The site on this target, an S24/S26 family peptidase from a Prevotellaceae bacterium, poses a mixed chemical problem. Strand edges offer backbone hydrogen bonds, hydrophobic side chains lie among them, and charged residues border the surface. A binder has to cover the nonpolar parts while finding partners for the polar groups it takes away from water.

The target sequence, which may be one domain of the protein, is: MQHHIIEVTNAAFIPHVRNLIEEGRTVRFRAMGWSMRPMIEHARDEVLLGGYGEEIPQRYDVVLAEVGKGHYVLHRIMQIDGDHYTLQGDGNACGVEHCTRTDIIAKAIAFYRKGKAEPLYTNSRTWRYYSRTWVALLPMRRILLALYRRWLRLFPA

The starting design, an 84-residue minibinder, is: ETIYFPNLTSEVLEKAMKFVREYEAELSKDEDVEMGLGGEYNPEKNVWYIYFYFYRRKKNDEGVEVYEEIDASASFTEEEIRSQ

Folding the sequences together gives this model.
């Protein structure tokens, strides 16, 4: 499928993203960065974002959020305390971010990975098991990611 | 394959959104079709590269709601966008 590409700034674009999400529509982005490894790879995979509607964000959800002035992350909710959310990228061993509910723009509902015929939906059993397991392995994450990077050198994706 | 519209403004984006929404309304007369927005963030330039697509919601074999992108082209050119 051929698309016409438009180049826009964050200031022009993000309000439209919020409006579309609030209308119940989806937004599809190419994942940029290594912060959602090991499952999601930089500049290769895409994420489908949608709104919560009347639902409430839950722990383990992956969300697009503004965590600083004009700074956006696609990271996992690690902890919720009232209106305070702690986020961490799956590829980050120790760094976290903080935001409020209004800073959360959208939730990830599917990932499109190179070489996979079907999308990986975030409401699937596979994704739920992966999410909980990877979070549980947080104390060992630095080691696991280092081994994964060595594996990628031997078996390039 | 990639077409850039340099020096785009929020006005051009607004006109493109309007055009695509009108096209969505035309497609929806006979099908349950919705418009979506796709994009790629370039952190070095701090800009987005965006495009529009169309999809329908359906359930897969597990009863899970999925999104199927359809082959419906929203054809517009930079000239069409700017002239609106």
């Amino acid at each position: 499928m051929q698309h016409h590409i438009i180049e826009v700034t964050n200031a022009a674009f993000i309000p439209h993203v919020r409006n579309l999400i609030e209308e119940g529509r989806t937004v599809r982005f190419r994942a940029m960065g290594w912060s959602m490894r090991p499952m999601i790879e930089h500049a290769r995979d895409e994420v489908l974002l949608g709104g919560y509607g009347e639902e409430i964000p839950q722990r383990y959800d992956v969300v697009l959020a503004e965590v600083g002035k004009g700074h956006y992350v696609l990271h996992r909710i690690m902890q919720i305390d009232g209106d305070h959310y702690t986020l961490q990228g799956d590829g980050n061993a120790c760094g976290v971010e903080h935001c409020t509910r209004t800073d959360i723009i959208a939730k990830a509902i599917a990932f499109y990975r190179k070489g996979k015929a079907e999308p990986l939906y975030t409401n699937s059993r596979t994704w739920r098991y992966y999410s909980r397991t990877w979070v549980a392995l947080l104390p060992m994450r630095r080691i696991l990611l280092a081994l994964y990077r060595r594996w990628l050198r031997l078996f390039p994706a | 394959e990639t077409i850039y519209f340099p020096n785009l403004t929020s006005e051009v984006l607004e006109k493109a959104m309007k055009f695509v929404r009108e096209y969505e309304a035309e497609l929806s007369k006979d099908e349950d079709v919705e418009m979506g927005l796709g994009g790629e963030y370039n952190p070095e330039k701090n800009v987005w590269y965006i495009y529009f697509y169309f999809y329908r919601r359906k359930k897969n074999d597990e009863g899970v709601e999925v999104y199927e992108e359809i082959d419906a082209s929203a054809s517009f050119t930079e000239e069409e966008i700017r002239s609106q």

All structures here are predicted, and every binding outcome comes from computed assessment of their interfaces, not from measurement.

In the starting model, the binder's second strand pairs with the target strand running from T26 to R30, and its third strand pairs with target I6 and V8. Its first helix lies against the target helix carrying H16 and L20. All mutations are in the binder, and each trial is compared with the best design so far.

## Trial 1: the first helix

With M17T and R21K together, the design is predicted to bind better. Binder M17 rests against target L20, whereas the smaller threonine contacts target H16 and hydrogen bonds to it. Lysine at position 21 keeps the salt bridge to target E23 and now touches target R25, although the like charges remain close. Elsewhere, binder I3 gains backbone pairing with target I5, binder S10 meets target A12, and binder E14 loses its packing against H16.

A hydroxyl is a reasonable partner for histidine, but the gain cannot be assigned to either mutation alone. Both are carried forward.

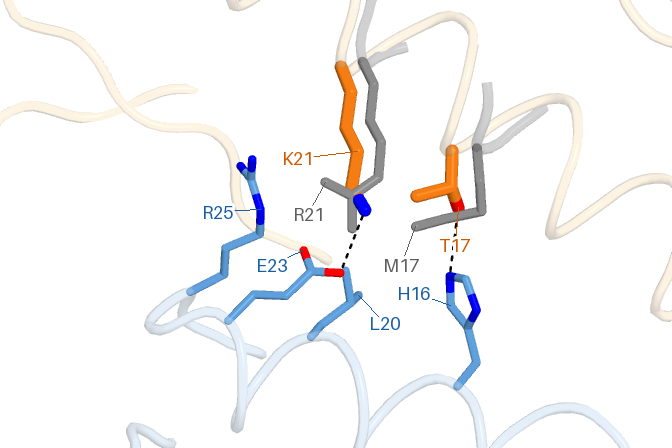
R21K and M17T are shown with target H16, L20, E23 and R25, with old side chains in gray, new ones in orange and target residues in blue. In every panel, a dashed line is a polar contact in that particular model; the discussion ignores those that don't recur across predictions.

## Trial 2: helix, strand and loops

The combination L13S, G38T, K45H and Y53K is predicted to be severely damaging. The variant has no reliable placement on the target, so only the old contacts can be read. Binder L13 lies against target V8 and H16, G38 grazes target R28, K45 forms a salt bridge with target E7, and Y53 hydrogen bonds to target T26 while leaning on R28.

Serine gives up leucine's nonpolar bulk, and lysine at 53 could bring a positive charge near the target's arginine. Either might contribute, but the set is tested only as a whole and is discarded.

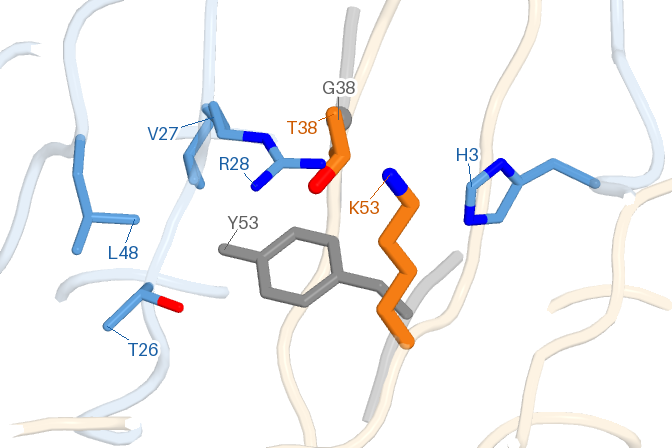
Y53K and G38T are shown near target T26, V27 and R28, with the variant laid onto the earlier design's pose.

## Trial 3: around the target's first strand

Predicted affinity falls with A16E, Y41Q, V47S and F52M, and the modelled binding mode becomes uncertain. Beforehand, binder F52 sits against target I6, A16 just reaches the same residue, V47 contacts target E7, and Y41 brushes target N10 and M32. A glutamate near isoleucine could be costly to shield from water, and serine favors a strand less than valine does. These are only possible causes, and none of the mutations is kept.

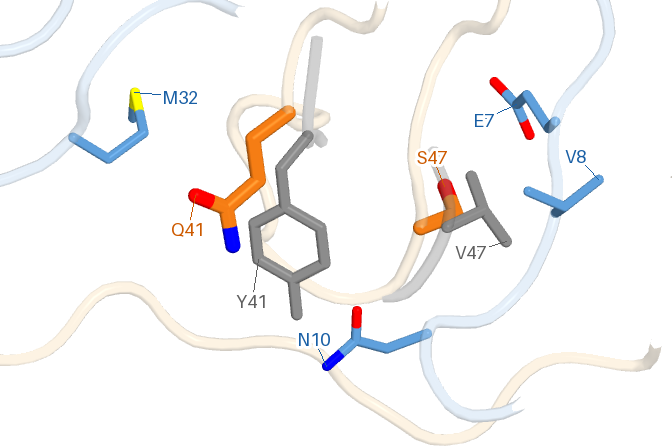
V47S and Y41Q are shown with target E7, V8, N10 and M32.

## Trial 4: positions 52 and 70

F52M, this time paired with I70L, is predicted to be harmful. Again the complex cannot be modelled with confidence. Binder I70 has only a marginal contact with target M1, while F52 offers a rigid ring to target I6. Flexible methionine may fill that space less well, which would fit both trials containing F52M, but it is never tested alone. The pair is dropped.

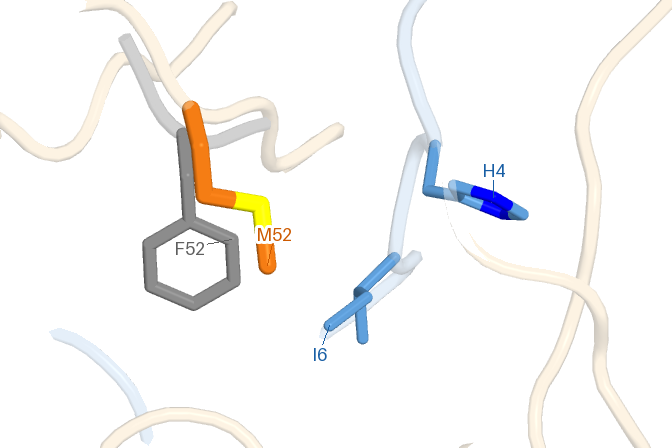
F52M is shown beside target H4 and I6.

## Trial 5: positions 2 and 55

T2L and Y55T are predicted to be tolerated, leaving binding about the same. Leucine at binder position 2 touches target I5, just as threonine does. Threonine at 55 loses the tyrosine's contact with target T26 and finds no lasting replacement. That ring contact therefore appears dispensable, unless the leucine offsets its loss. The best design so far is unchanged.

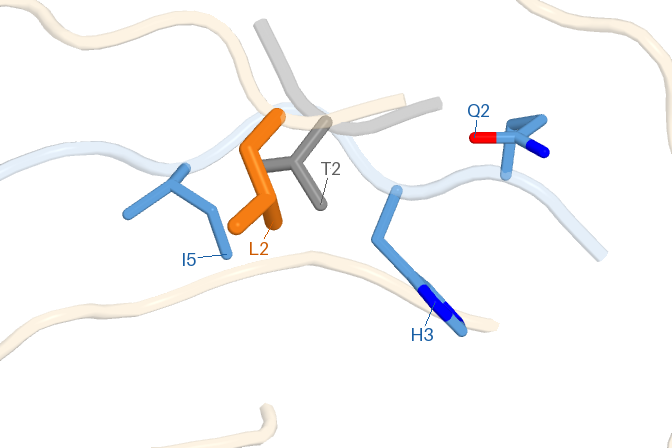
T2L is shown with target Q2, H3 and I5.

## Trial 6: three strands and a loop

Predicted affinity rises with I3K, G38H, I50V and S73Q. Binder K3 extends the backbone pairing from target I5 to target H3 and lies against target H4. Histidine gives position 38 a side chain that rests on target R28 and hydrogen bonds to target E46. Q73 reaches further than serine, contacting target Q2 and hydrogen bonding to the backbone of H3. V50 keeps its backbone pairing with target I6 and its contact with target F13, but gives up isoleucine's packing against I6 and V8.

Backbone hydrogen bonds from binder M35 to target R25 and from binder G39 to target R30 also disappear. The closer engagement of the target's N-terminus and the new histidine contacts may outweigh these losses. All four mutations are kept, with the credit shared.

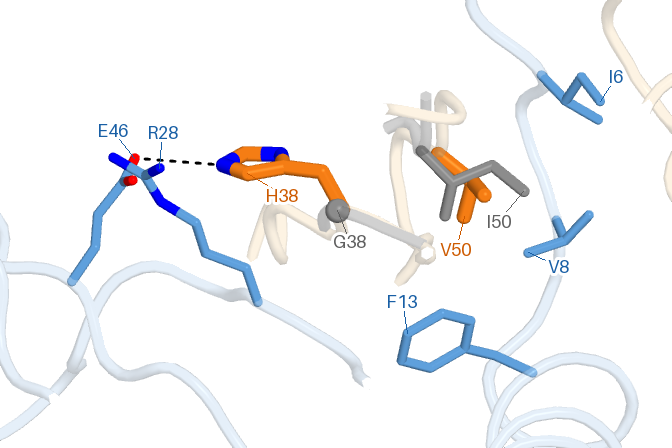
I50V and G38H are shown with target I6, V8, F13, R28 and E46.

## Trial 7: positions 8 and 22

The pair L8M and E22Q is predicted to be advantageous. Like the leucine it replaces, binder M8 contacts target I6 and pairs through its backbone with target E7. Neither glutamate nor glutamine at binder position 22 has a persistent target partner, and binder L37 loses a contact with target V27. The contacts do not explain the gain. Both mutations pass into the best design so far.

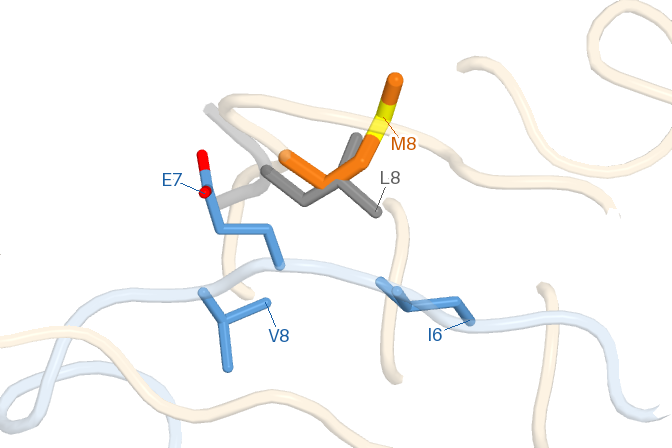
L8M is shown beside target I6, E7 and V8.

## Trial 8: the second strand and beyond

A design carrying L37F, K45Q, E69D and A74E is predicted to bind far worse, and no dependable complex emerges. Binder L37 pairs through its backbone with target T26 and R28 while its side chain meets target L20, so a bulkier ring might push the strands apart. Binder E69 forms a salt bridge with R28 that the shorter aspartate may struggle to keep. Binder K45 and A74 only skim target E7 and H4, respectively. The cause remains unresolved, and the set is rejected.

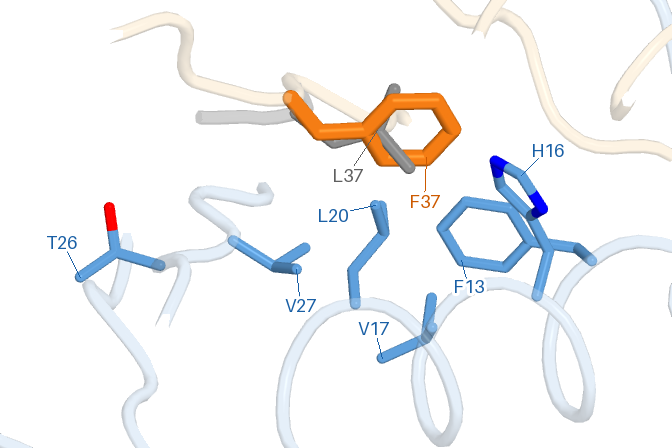
L37F is shown among target F13, H16, V17, L20, T26 and V27.

## Trial 9: positions 3, 50, 65 and 73

K3E, V50I, E65V and Q73K together lower predicted affinity. Binder E3 keeps the backbone pairing with target I5 and adds a hydrogen bond to target H4. Restoring I50 recovers the packing against target I6 and V8, and K73 settles against target M1 and H3, which glutamine only grazes in the comparison model. Position 65 stays at the fringe of target Y121 and N123.

Binder S10 and L13 do lose their respective contacts with target A12 and V8, but the contacts give no clear account of the decline. Richer local packing does not guarantee a better prediction. These mutations are set aside.

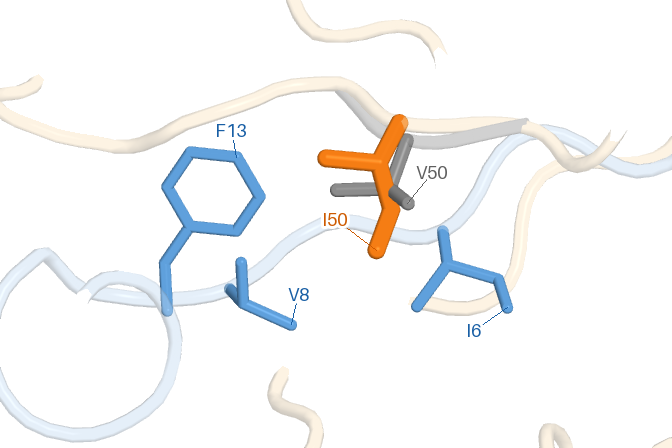
V50I is shown with target I6, V8 and F13.

## Trial 10: two binder loops

The variant with T9M and K45H is predicted to bind worse. Binder T9 lightly touches target V8, and K45 lightly touches target E7, while neither replacement holds a contact. Binder Y55 gains a hydrogen bond to target T26. Since histidine is mostly uncharged at neutral pH, weaker attraction to E7 is a possible cause, although such faint contacts are thin evidence. Neither mutation is retained.

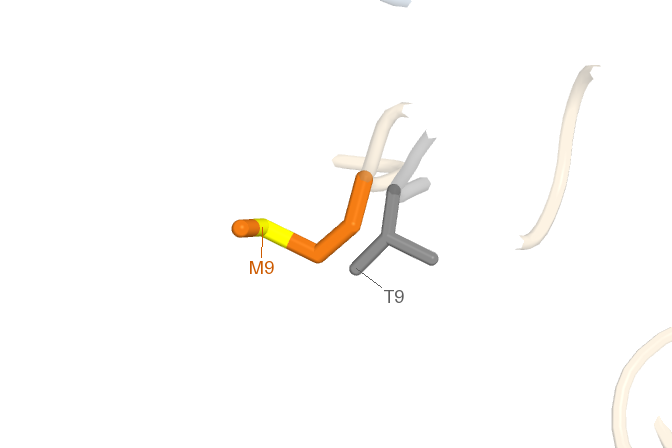
T9M is shown, with no target residue close enough to be drawn.

## Trial 11: position 53

Y53P, made alone, is predicted to be helpful. The binder's tyrosine hydrogen bonds to target T26 and lies against target R28, whereas proline gives up both and only brushes target H3. Binder M35 regains its backbone hydrogen bond to target R25, and L37 again meets target V27. Other contacts fade, including the hydrogen bond from binder H38 to target E46.

Proline restricts the backbone, so it may hold this loop in a useful shape, or removing the ring may let the neighboring segment sit better. The tyrosine's own contacts appear unnecessary. Y53P is carried forward.

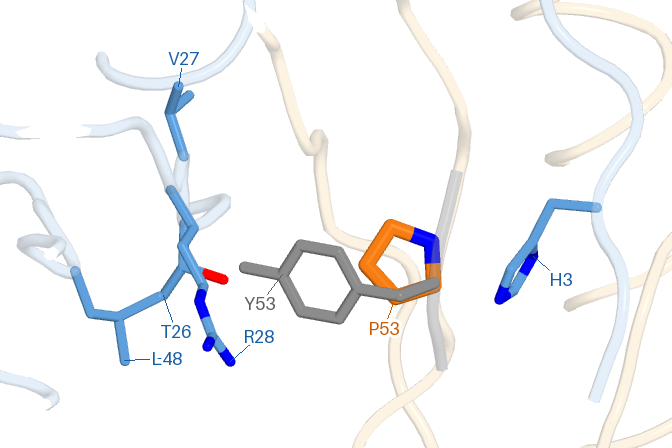
Y53P is shown with target H3, T26, V27, R28 and L48.

## Trial 12: position 48

Predicted affinity falls sharply with the single mutation W48K. Binder W48 pairs through its backbone with target V8, hydrogen bonds to target N10, and lies against both N10 and target F13. Lysine keeps none of this and makes only glancing contact with target I6 and E7. Binder F76 also loses its contact with I6, and a few new hydrogen bonds elsewhere do not compensate.

Tryptophan combines a broad nonpolar face with a hydrogen bond donor, which suits a surface made of phenylalanine and asparagine. A thin, charged chain probably cannot cover that surface or steady the strand pairing. W48 stays.

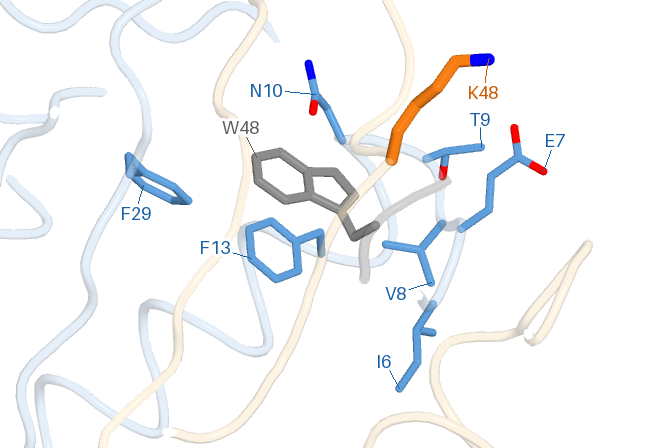
W48K is shown with target I6, E7, V8, N10, F13 and F29.

## Trial 13: positions 35, 38, 48 and 62

M35K, H38Q, W48L and E62Q are predicted to be very harmful as a group, leaving no credible bound arrangement. Binder M35 contacts target R25, where lysine would bring a like charge. Binder H38 rests on target R28, and E62 forms a salt bridge with target R125 that glutamine cannot make. Leucine at 48 is hydrophobic but lacks tryptophan's breadth and its side-chain donor for target N10. The outcome agrees with W48K, though the other mutations could also be responsible. All are discarded.

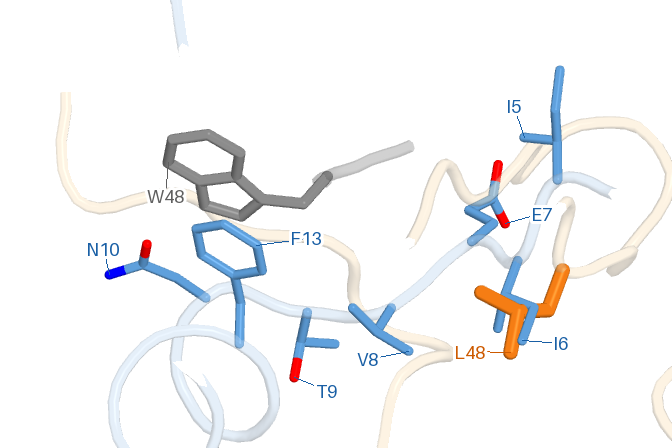
W48L is shown near target V8, N10 and F13, with the variant laid onto the earlier design's pose.

## Trial 14: position 46

N46D is predicted to be harmless, with no clear gain either. The binder's asparagine just reaches target N10, and aspartate stays similarly peripheral to target T9 and N10. The added charge probably remains exposed to water. Some contacts appear elsewhere, including the hydrogen bond from binder H38 to target E46, without shifting the outcome. N46 remains in place.

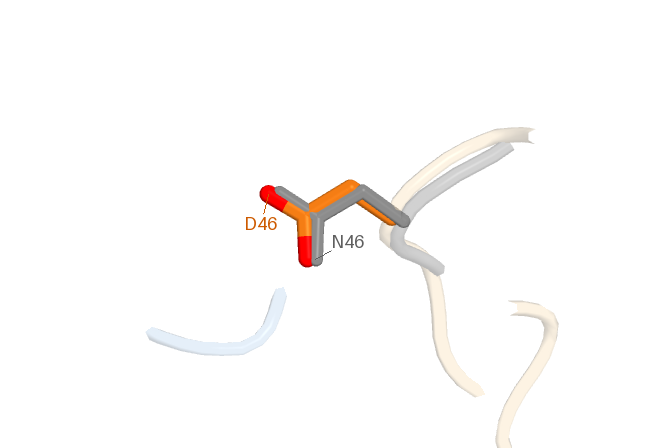
N46D is shown, with no target residue near enough to be drawn.

## Trial 15: position 4

With Y4L, predicted affinity holds about level. Binder Y4 contacts target I5 and E7 and hydrogen bonds to E7, while leucine keeps only the I5 contact. Binder Y49 picks up a hydrogen bond to E7, and binder K3 gains backbone pairing with target H3, which may make up the difference. Nonpolar cover for I5 seems sufficient at this position, but the mutation is not adopted.

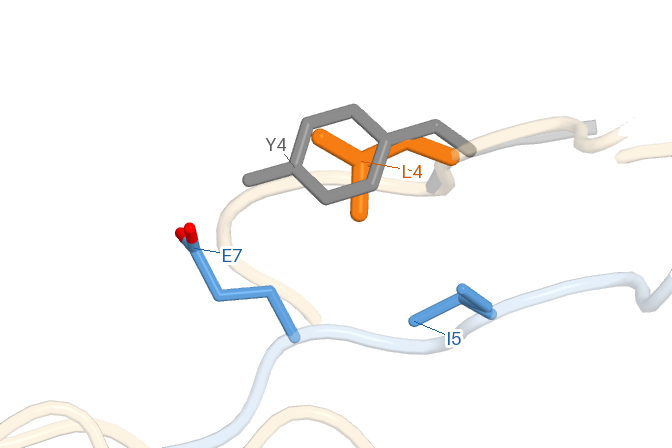
Y4L is shown beside target I5 and E7.

## Trial 16: near the binder's C-terminus

Combining A74P and I81V gives a design that is predicted to bind worse. Position 74 goes from a faint contact with target H4 to a backbone hydrogen bond with it, and position 81 has no stable target contact in either form. Binder Y51 shifts from target H3 to Q2. These contacts do not explain the decline, which might instead reflect a constrained loop or altered packing within the binder. The pair is not kept.

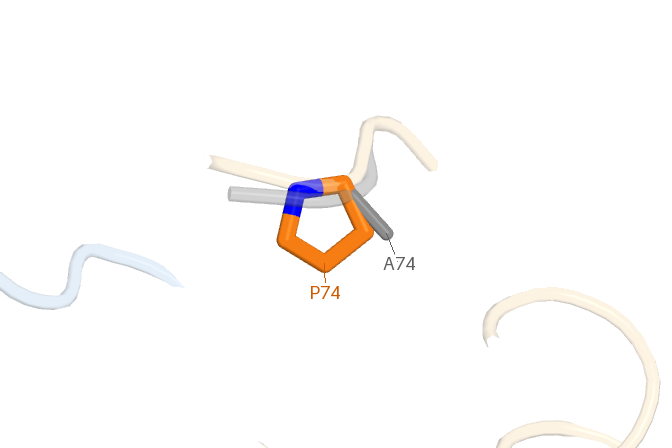
A74P is shown, with no target residue within drawing range.

## The resulting design

The best design overall comes from trial 11 and carries I3K, L8M, M17T, R21K, E22Q, G38H, I50V, Y53P and S73Q. It is predicted to bind far better than the starting design, and its interface is modelled with confidence.

Its sequence is: ETKYFPNMTSEVLEKATKFVKQYEAELSKDEDVEMGLHGEYNPEKNVWYVYFPFYRRKKNDEGVEVYEEIDAQASFTEEEIRSQ

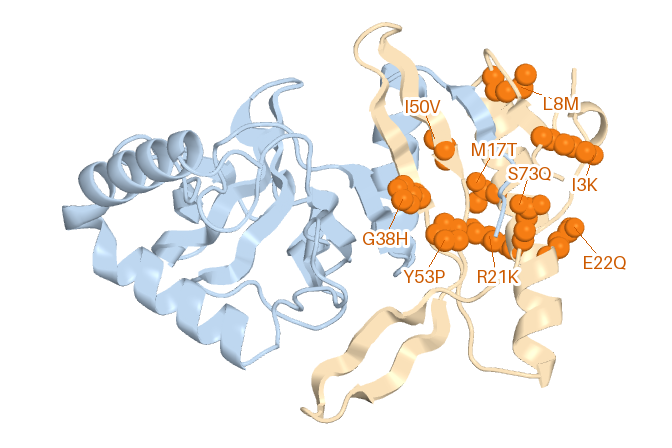
The whole final complex is shown with the target in pale blue, the binder in pale orange and the side chains that differ from the start as orange spheres.

## What this target wants

The predictions favor a binder that pairs with the target's strands. Binder K3, F5, M8, W48 and V50 make backbone hydrogen bonds along target I5 to V8, while binder L37 and G39 engage target T26 and R28. The clearest side-chain preference is tryptophan at 48, covering target F13 and hydrogen bonding to target N10. The favored design also keeps hydrophobic residues at binder positions 13, 37, 50 and 52, around target I6, V8, F13 and L20, though these are tested only in combinations.

Around that core, the favored model places small, polar T17 by target H16, a histidine at 38 against target R28, and Q73 by the target's N-terminus. Binder K21, E24, E40, K45 and E62 complement target E23, R25, R30, E7 and R125, respectively, but their separate worth is unknown. Proline is preferred to tyrosine at binder position 53, and positions 4 and 46 accept the substitutions tried.

The predictions argue most directly against replacing W48 with lysine. More tentatively, they disfavor sets that include F52M or K45H, enlarge L37, or put polar residues beside the hydrophobic patch. They also warn against choosing a mutation simply because it adds contacts, since designs that gain local contacts can still be predicted to bind worse.